# Side-chain edits in a minibinder against a cupin type-2 domain-containing protein

A loop glutamate, directly following a glycine, placed a negative charge in an otherwise proline-rich site on the target, a cupin type-2 domain-containing protein. The design modelled against this site was a helical minibinder of 66 residues.

Target sequence: MKVFRLDDLDAERAANDGAYLRFLRERNMSAGLYALPAGGTDPQGPHAQDEIYLVVSGRASITVGEETTHVARGSVVYVPANTPHRFHHITEDLRVLVVFSPPEG

Starting binder sequence: ETLREYLERLLRENAHGDPRALYRQLMQVAYEIGQAKERGEISRAQDERAMILVYEAMDQARARMQ

Computed backbone of the complex, before any changes:
């Protein structure tokens, strides 16, 4: 069993000056914590993996392919593999739990 | 031709066309960039720089849909 606390993961991510901390990599999945400041840019492109986002805190819009919606704490978003997507219009500092399947490269 | 020059030309050539069709064409460009990254042909840093330009072009196409 592996147990993580989001506050500890966010502190570790921030201590390494990174927007993204991968904290789990298993045979069939990986997971990380993604942080984007209010007014920031999300430069990510399509991934070969399916993704789930859980918005831990913050407010933004997300565009997935041709669809755009607002997200806030508690929003869960499915992003299909190979689909252009980004957070944008970030109005409060964003923290997002990301799960990939298959695992990140 | 650079990616920026290509995207600027694409925007000019489609300035009076259907903005939804242009947006879908830009989605295909984004997909191809993602595939190049998966094949190891470009780095993560190169992918991120390219995607910033593609999203700027996609934003211009989207603005015309309103």
């Amino acid at each position: 069993m592996k147990v993580f606390r989001l506050d500890d993961l966010d502190a570790e991510r921030a201590a390494n000056d990174g927007a993204y901390l991968r904290f789990l990599r298993e045979r069939n999945m990986s997971a990380g914590l993604y942080a984007l400041p209010a007014g920031g840019t999300d430069p990510q492109g399509p991934h070969a993996q399916d993704e789930i986002y859980l918005v831990v805190s913050g407010r933004a819009s997300i565009t997935v392919g041709e669809e755009t919606t607002h997200v806030a704490r508690g929003s869960v978003v499915y992003v299909p593999a190979n689909t252009p997507h980004r957070f944008h219009h970030i109005t409060e500092d964003l923290r997002v739990l990301v799960v990939f399947s298959p695992p990140e490269g | 031709e650079t990616l920026r020059e290509y995207l600027e030309r694409l925007l000019r050539e489609n300035a009076h066309g259907d903005p939804r069709a242009l947006y879908r064409q830009l989605m295909q460009v984004a997909y191809e960039i993602g595939q190049a990254k998966e094949r190891g042909e470009i780095s993560r840093a190169q992918d991120e720089r390219a995607m910033i330009l593609v999203y700027e072009a996609m934003d211009q196409a989207r603005a015309r849909m309103q």

Helix 2 of the binder faced that glutamate, E66, along with target G65, A48, N82 and P84. Helix 3 ran along the target loop from P43 to P46 and reached the strand residues H85 and R86. All structures were predicted, and each effect on binding was inferred from a computed assessment of the interface, without experimental measurement. Each variant was compared with the baseline, the best design up to that point.

## R24L

Binder R24, in helix 2, lay against target E66 and formed a salt bridge with it. Replacing it with leucine left predicted binding about the same, and the baseline kept R24. The leucine still touched E66, while binder R20 gained a salt bridge to the glutamate, which may have compensated for the lost charge pair.

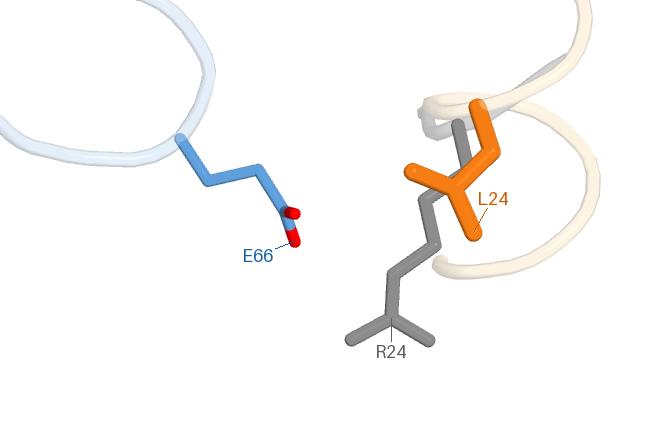
The R24L edit near target E66, with the old side chain in gray, the new one in orange and target residues in blue. Throughout, dashed lines are the polar contacts of just the one model drawn; some don't hold up in repeat predictions, and the text doesn't count them.

## Y23S

Binder Y23, in helix 2, hydrogen-bonded to the backbone of target G65 and rested against E66. The serine variant was a poorer predicted binder and was set aside. No reliable pose emerged for it. Serine has a hydroxyl but was probably too short to reproduce the tyrosine's contacts.

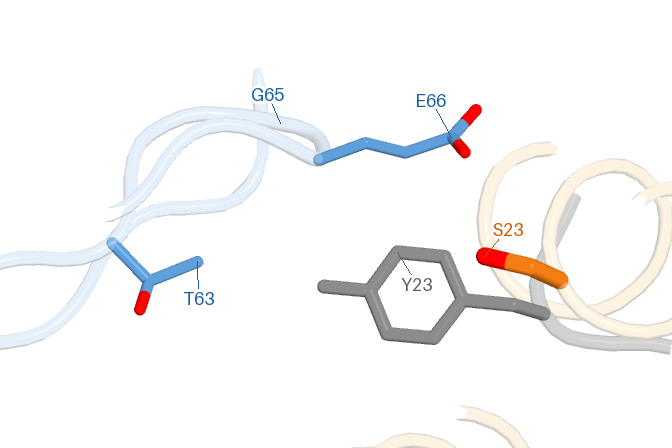
The Y23S edit beside target T63, G65 and E66.

## R62N

Asparagine replaced binder R62, a helix 3 residue that only grazed target T63 and T68. The modelled interface was of similar quality, so the baseline stood. N62 made no consistent target contact, and binder M27 lost its contact with target P84. The arginine appeared to contribute little in this design.

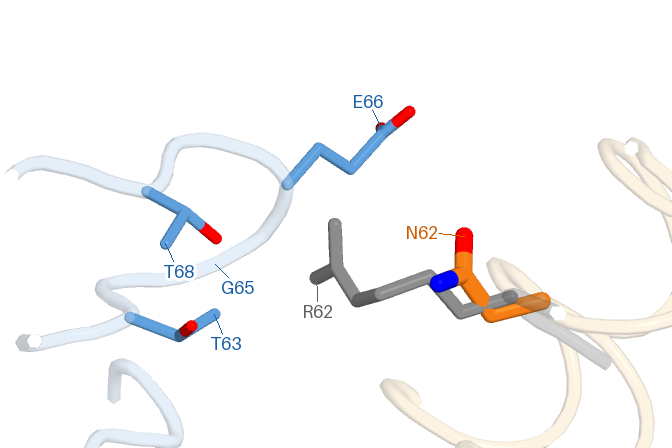
The R62N edit with target T63, G65, E66 and T68.

## Y23T

Threonine was placed at binder position 23, where tyrosine engaged target E66 and the G65 backbone. Predicted binding was weaker, and Y23 stayed. The threonine could not be placed with confidence. Its short, branched side chain presumably could not carry a hydroxyl as far as the target loop.

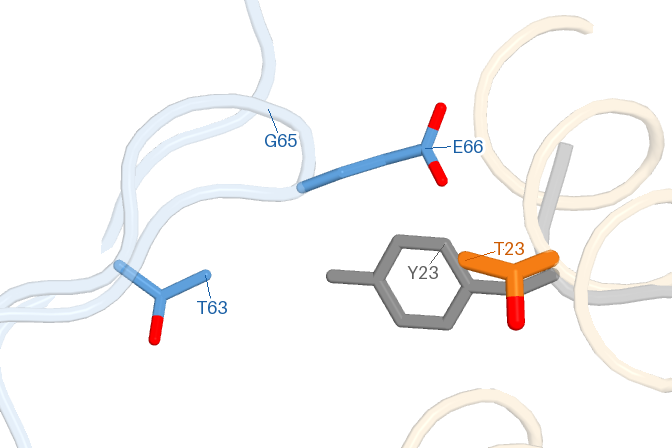
Target T63, G65 and E66 around the Y23T edit.

## Y55W

Binder Y55, in helix 3, hydrogen-bonded to the backbones of target Q44 and H85 and leaned on R86. With tryptophan in its place, the modelled interface improved, and this variant became the baseline.

W55 kept the Q44 hydrogen bond and lost the one to H85, but lay against target T63, P84, H85 and R86. Elsewhere, binder R20 gained a salt bridge with target E66, and binder Q35 a hydrogen bond to target N82. The broader indole ring likely helped by covering more surface while still offering a hydrogen-bond donor.

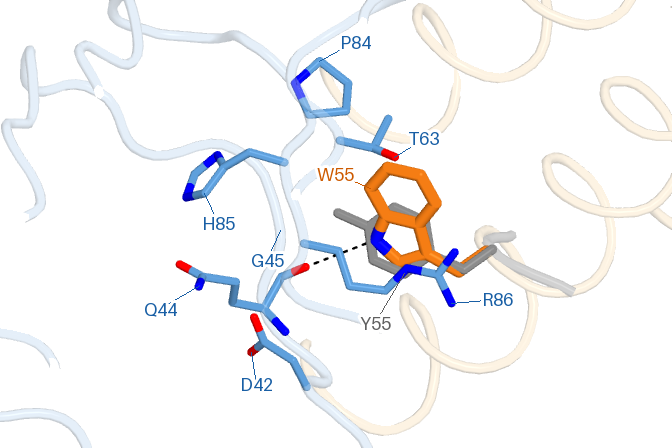
The Y55W edit among target D42, Q44, G45, T63, P84, H85 and R86.

## Y23R

In the W55 baseline, arginine replaced binder Y23, the partner of target G65 and E66. The variant was a much poorer predicted binder and was discarded. Its pose was too uncertain for contacts to be assigned. A positive charge near E66 might seem complementary, but a flexible arginine apparently could not stand in for a rigid, hydroxyl-bearing ring.

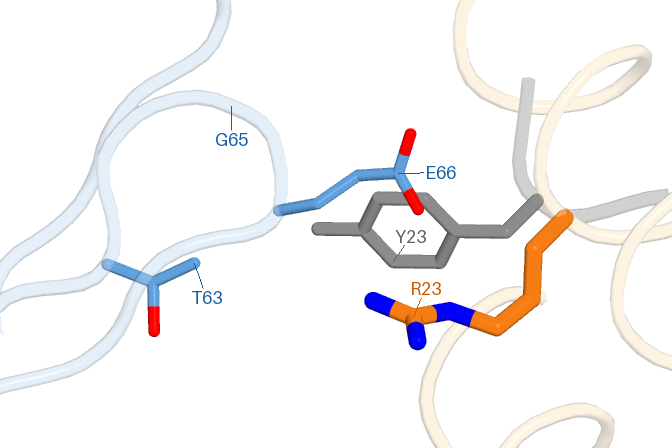
The Y23R edit near target T63, G65 and E66.

## M27N

Binder M27, in helix 2, sat against target G65 and P84. On its replacement by asparagine, the modelled interface deteriorated sharply, so methionine was retained. The prediction gave no dependable placement for N27. A shorter, polar amide was probably ill suited to a glycine and proline surface that a pliable, nonpolar chain could cover.

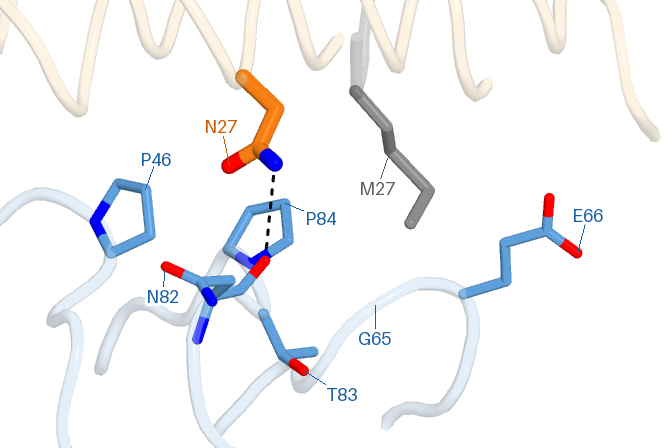
The M27N edit with target P46, G65, E66, N82, T83 and P84.

## K37M

Binder K37, in helix 2, had only a glancing contact with target H47. Methionine here gave weaker predicted binding and was not carried forward. M37 found no stable partner, and hydrogen bonds were lost between binder Q35 and target N82 and between binder W55 and the target Q44 backbone. The cost may therefore have been indirect, although the contacts did not reveal how it arose.

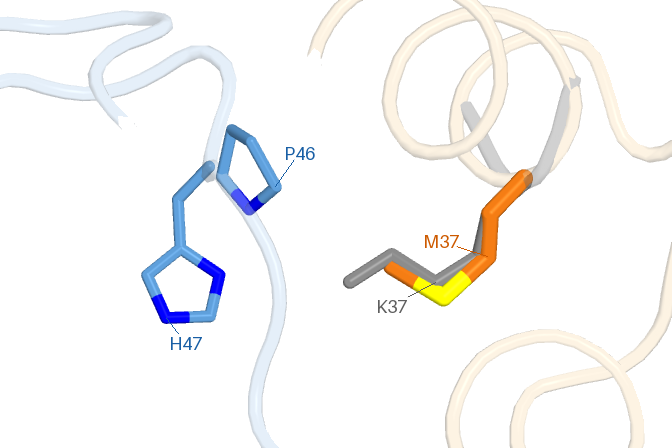
The K37M edit beside target P46 and H47.

## Y31V

Binder Y31, in helix 2, rested on target N82. Exchanging it for valine produced a better predicted binder, which became the baseline with W55 still in place. V31 touched both N82 and P84 of the target, although the hydrogen bonds from binder Q35 to target N82 and from binder R62 to target T68 disappeared. A compact nonpolar group may have fitted this loop more closely than an aromatic ring.

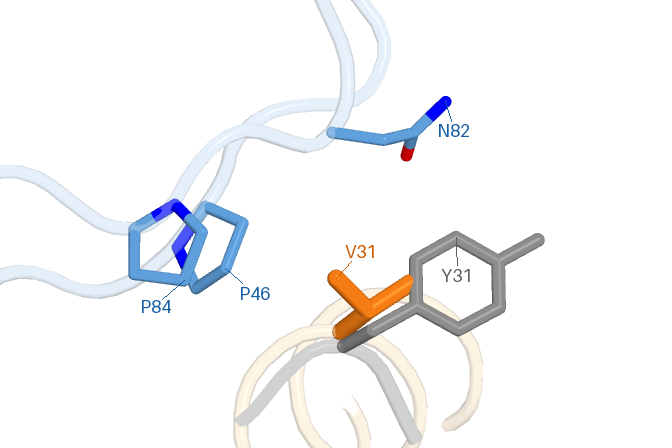
Target P46, N82 and P84 around the Y31V edit.

## A30L

Binder A30, in helix 2, contacted target P46 and P84. When it was enlarged to leucine, the modelled interface deteriorated, and alanine was kept. L30 touched the same prolines, while binder M27 gained contact with target E66 and binder I52 with target T41. These additions did not explain the decline, but the extra bulk may have shifted the binder into a less favorable fit.

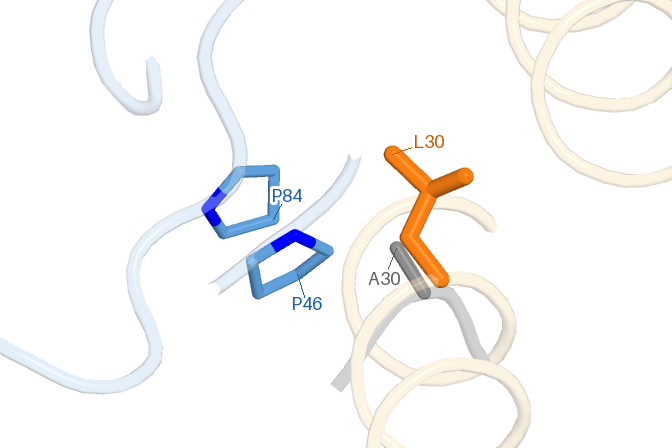
The A30L edit with target P46 and P84.

## V31W

Tryptophan replaced binder V31, which lay against target N82 and P84. Predicted binding was far weaker, and the baseline kept valine. W31 touched only N82, and binder E38 lost its contact with target A48. Together with the tyrosine result, this suggested that large rings at position 31 kept helix 2 from settling against the target.

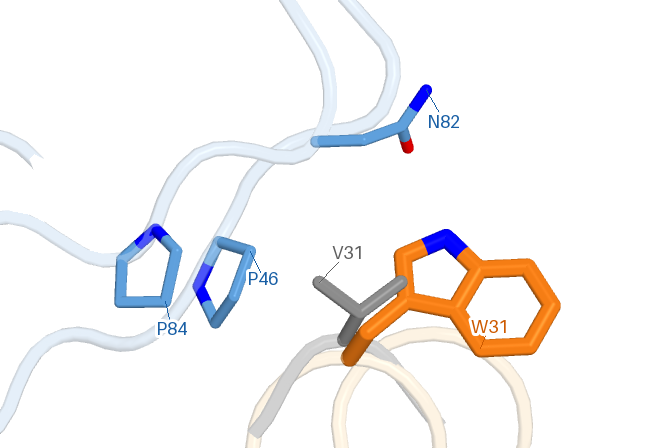
The V31W edit near target P46, N82 and P84.

## W55Y

Binder W55, which hydrogen-bonded to the target Q44 backbone and covered T63, P84, H85 and R86, was returned to tyrosine with V31 now present. The reverted design was a poorer predicted binder, so W55 remained.

Y55 bonded to the Q44 and H85 backbones but packed only against R86. Binder M51 lost contact with target Q44, while binder M27 gained contact with target E66. Broad ring contact seemed to matter more than the added hydrogen bond.

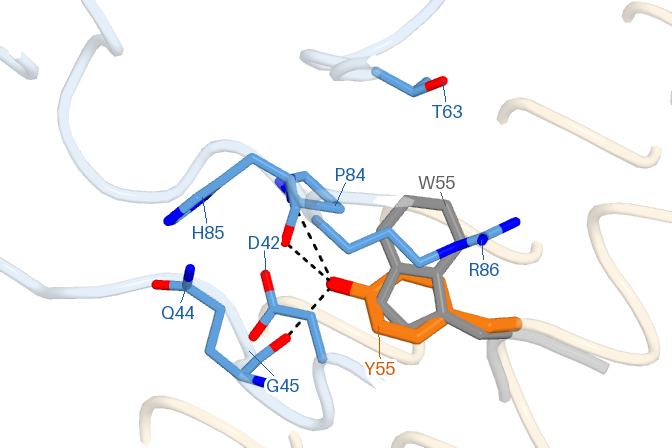
The W55Y edit among target D42, Q44, G45, T63, P84, H85 and R86.

## W55Q

Glutamine replaced the same binder tryptophan, which spanned target Q44, T63 and P84 to R86. The modelled interface deteriorated, and the edit was dropped. Q55 hydrogen-bonded to the backbones of target D42 and Q44 and touched R86. Binder M27, V31 and M51 gained contacts with target E66, P46 and P43, respectively. As with tyrosine, additional backbone bonding apparently did not repay the lost coverage of T63, P84 and H85.

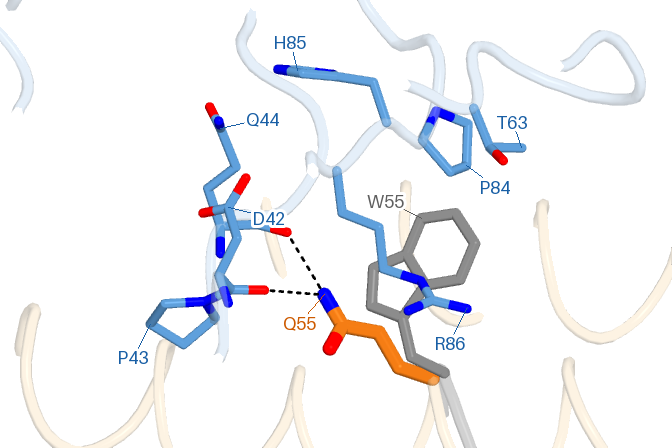
The W55Q edit with target D42, P43, Q44, T63, P84, H85 and R86.

## Y23F

Phenylalanine removed only the hydroxyl of binder Y23, the residue bonded to the target G65 backbone and resting on E66. Predicted binding became much weaker, and tyrosine was retained. F23 still contacted E66, as binder M27 now did, but the G65 hydrogen bond was gone. With the serine, threonine and arginine results, this pointed to a need for a hydroxyl held at the end of a rigid ring.

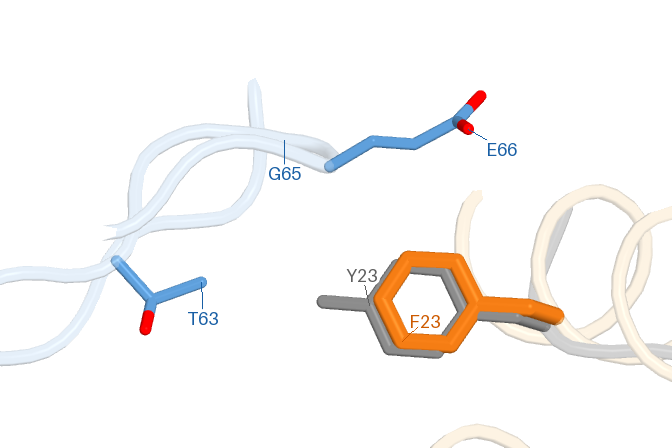
The Y23F edit beside target T63, G65 and E66.

## D47F

Binder D47, in helix 3, only brushed target G45. With phenylalanine here, predicted binding was stronger, and the edit joined V31 and W55 in the baseline. F47 lay against target Q44 and G45, while binder V31 traded target P84 for P46. Glycine leaves its backbone accessible, and a flat ring likely covered that surface better than a short, charged aspartate.

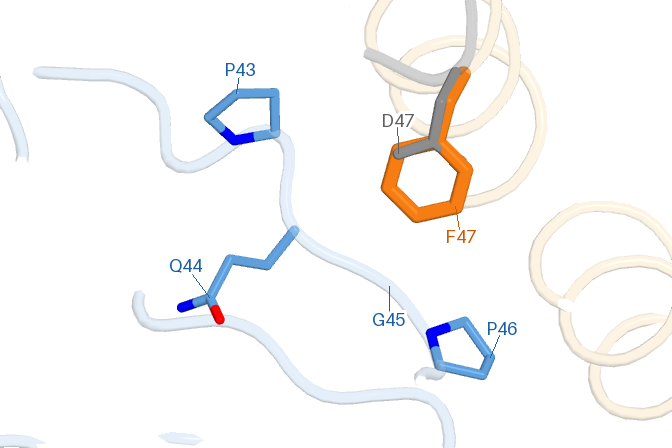
The D47F edit alongside target P43, Q44, G45 and P46.

## E38R

Arginine reversed the charge of binder E38, a helix 2 residue touching target A48. The result was a poorer predicted binder, and glutamate was kept. R38 still touched A48, but binder V31 lost contact with target N82. The contacts did not show whether charge or size was responsible.

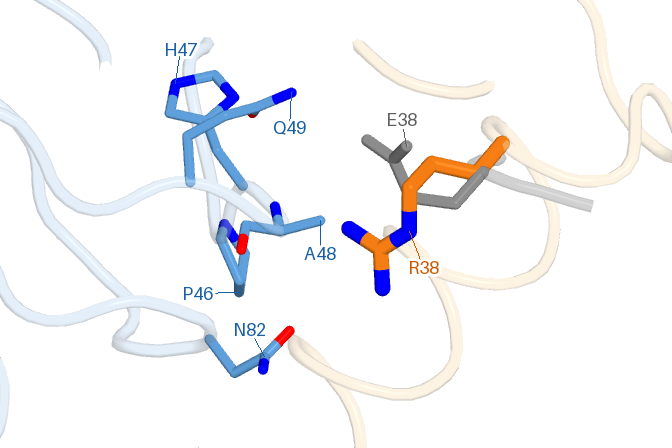
The E38R edit near target P46, H47, A48, Q49 and N82.

## Y31V, D47F and Y55W combined

The best design overall carried Y31V, D47F and Y55W. It was a far better predicted binder than the starting design, and its interface was modelled with confidence.

Final binder sequence: ETLREYLERLLRENAHGDPRALYRQLMQVAVEIGQAKERGEISRAQFERAMILVWEAMDQARARMQ

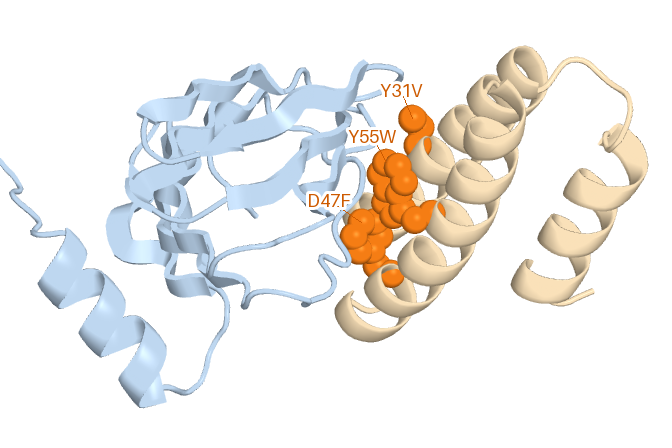
The whole final complex, with the target in pale blue, the binder in pale orange and side chains that differ from the start as orange spheres.

## What the predictions favored

On binder helix 2, the predictions favored tyrosine at position 23, bonded to the target G65 backbone, and nonpolar methionine at 27, against target G65 and P84. Small nonpolar side chains suited positions 30 and 31, facing target P46, N82 and P84. Binder R20 and R24 paired with target E66, although R24 could be exchanged for leucine with little effect in the starting design.

On binder helix 3, they favored aromatic surface: phenylalanine at 47 over target Q44 and G45, and tryptophan at 55, bonded to the Q44 backbone while covering T63 and P84 to R86. Binder E48, M51 and I52 lined the target loop from P43 to P46, and binder D59 formed a salt bridge with target R86, but these positions were not varied.

The predictions argued most strongly against phenylalanine or arginine at binder position 23, asparagine at 27 and tryptophan at 31. They also disfavored short hydroxyl side chains at 23, leucine at 30, the K37M and E38R edits, and trading the broad ring at 55 for extra backbone hydrogen bonding.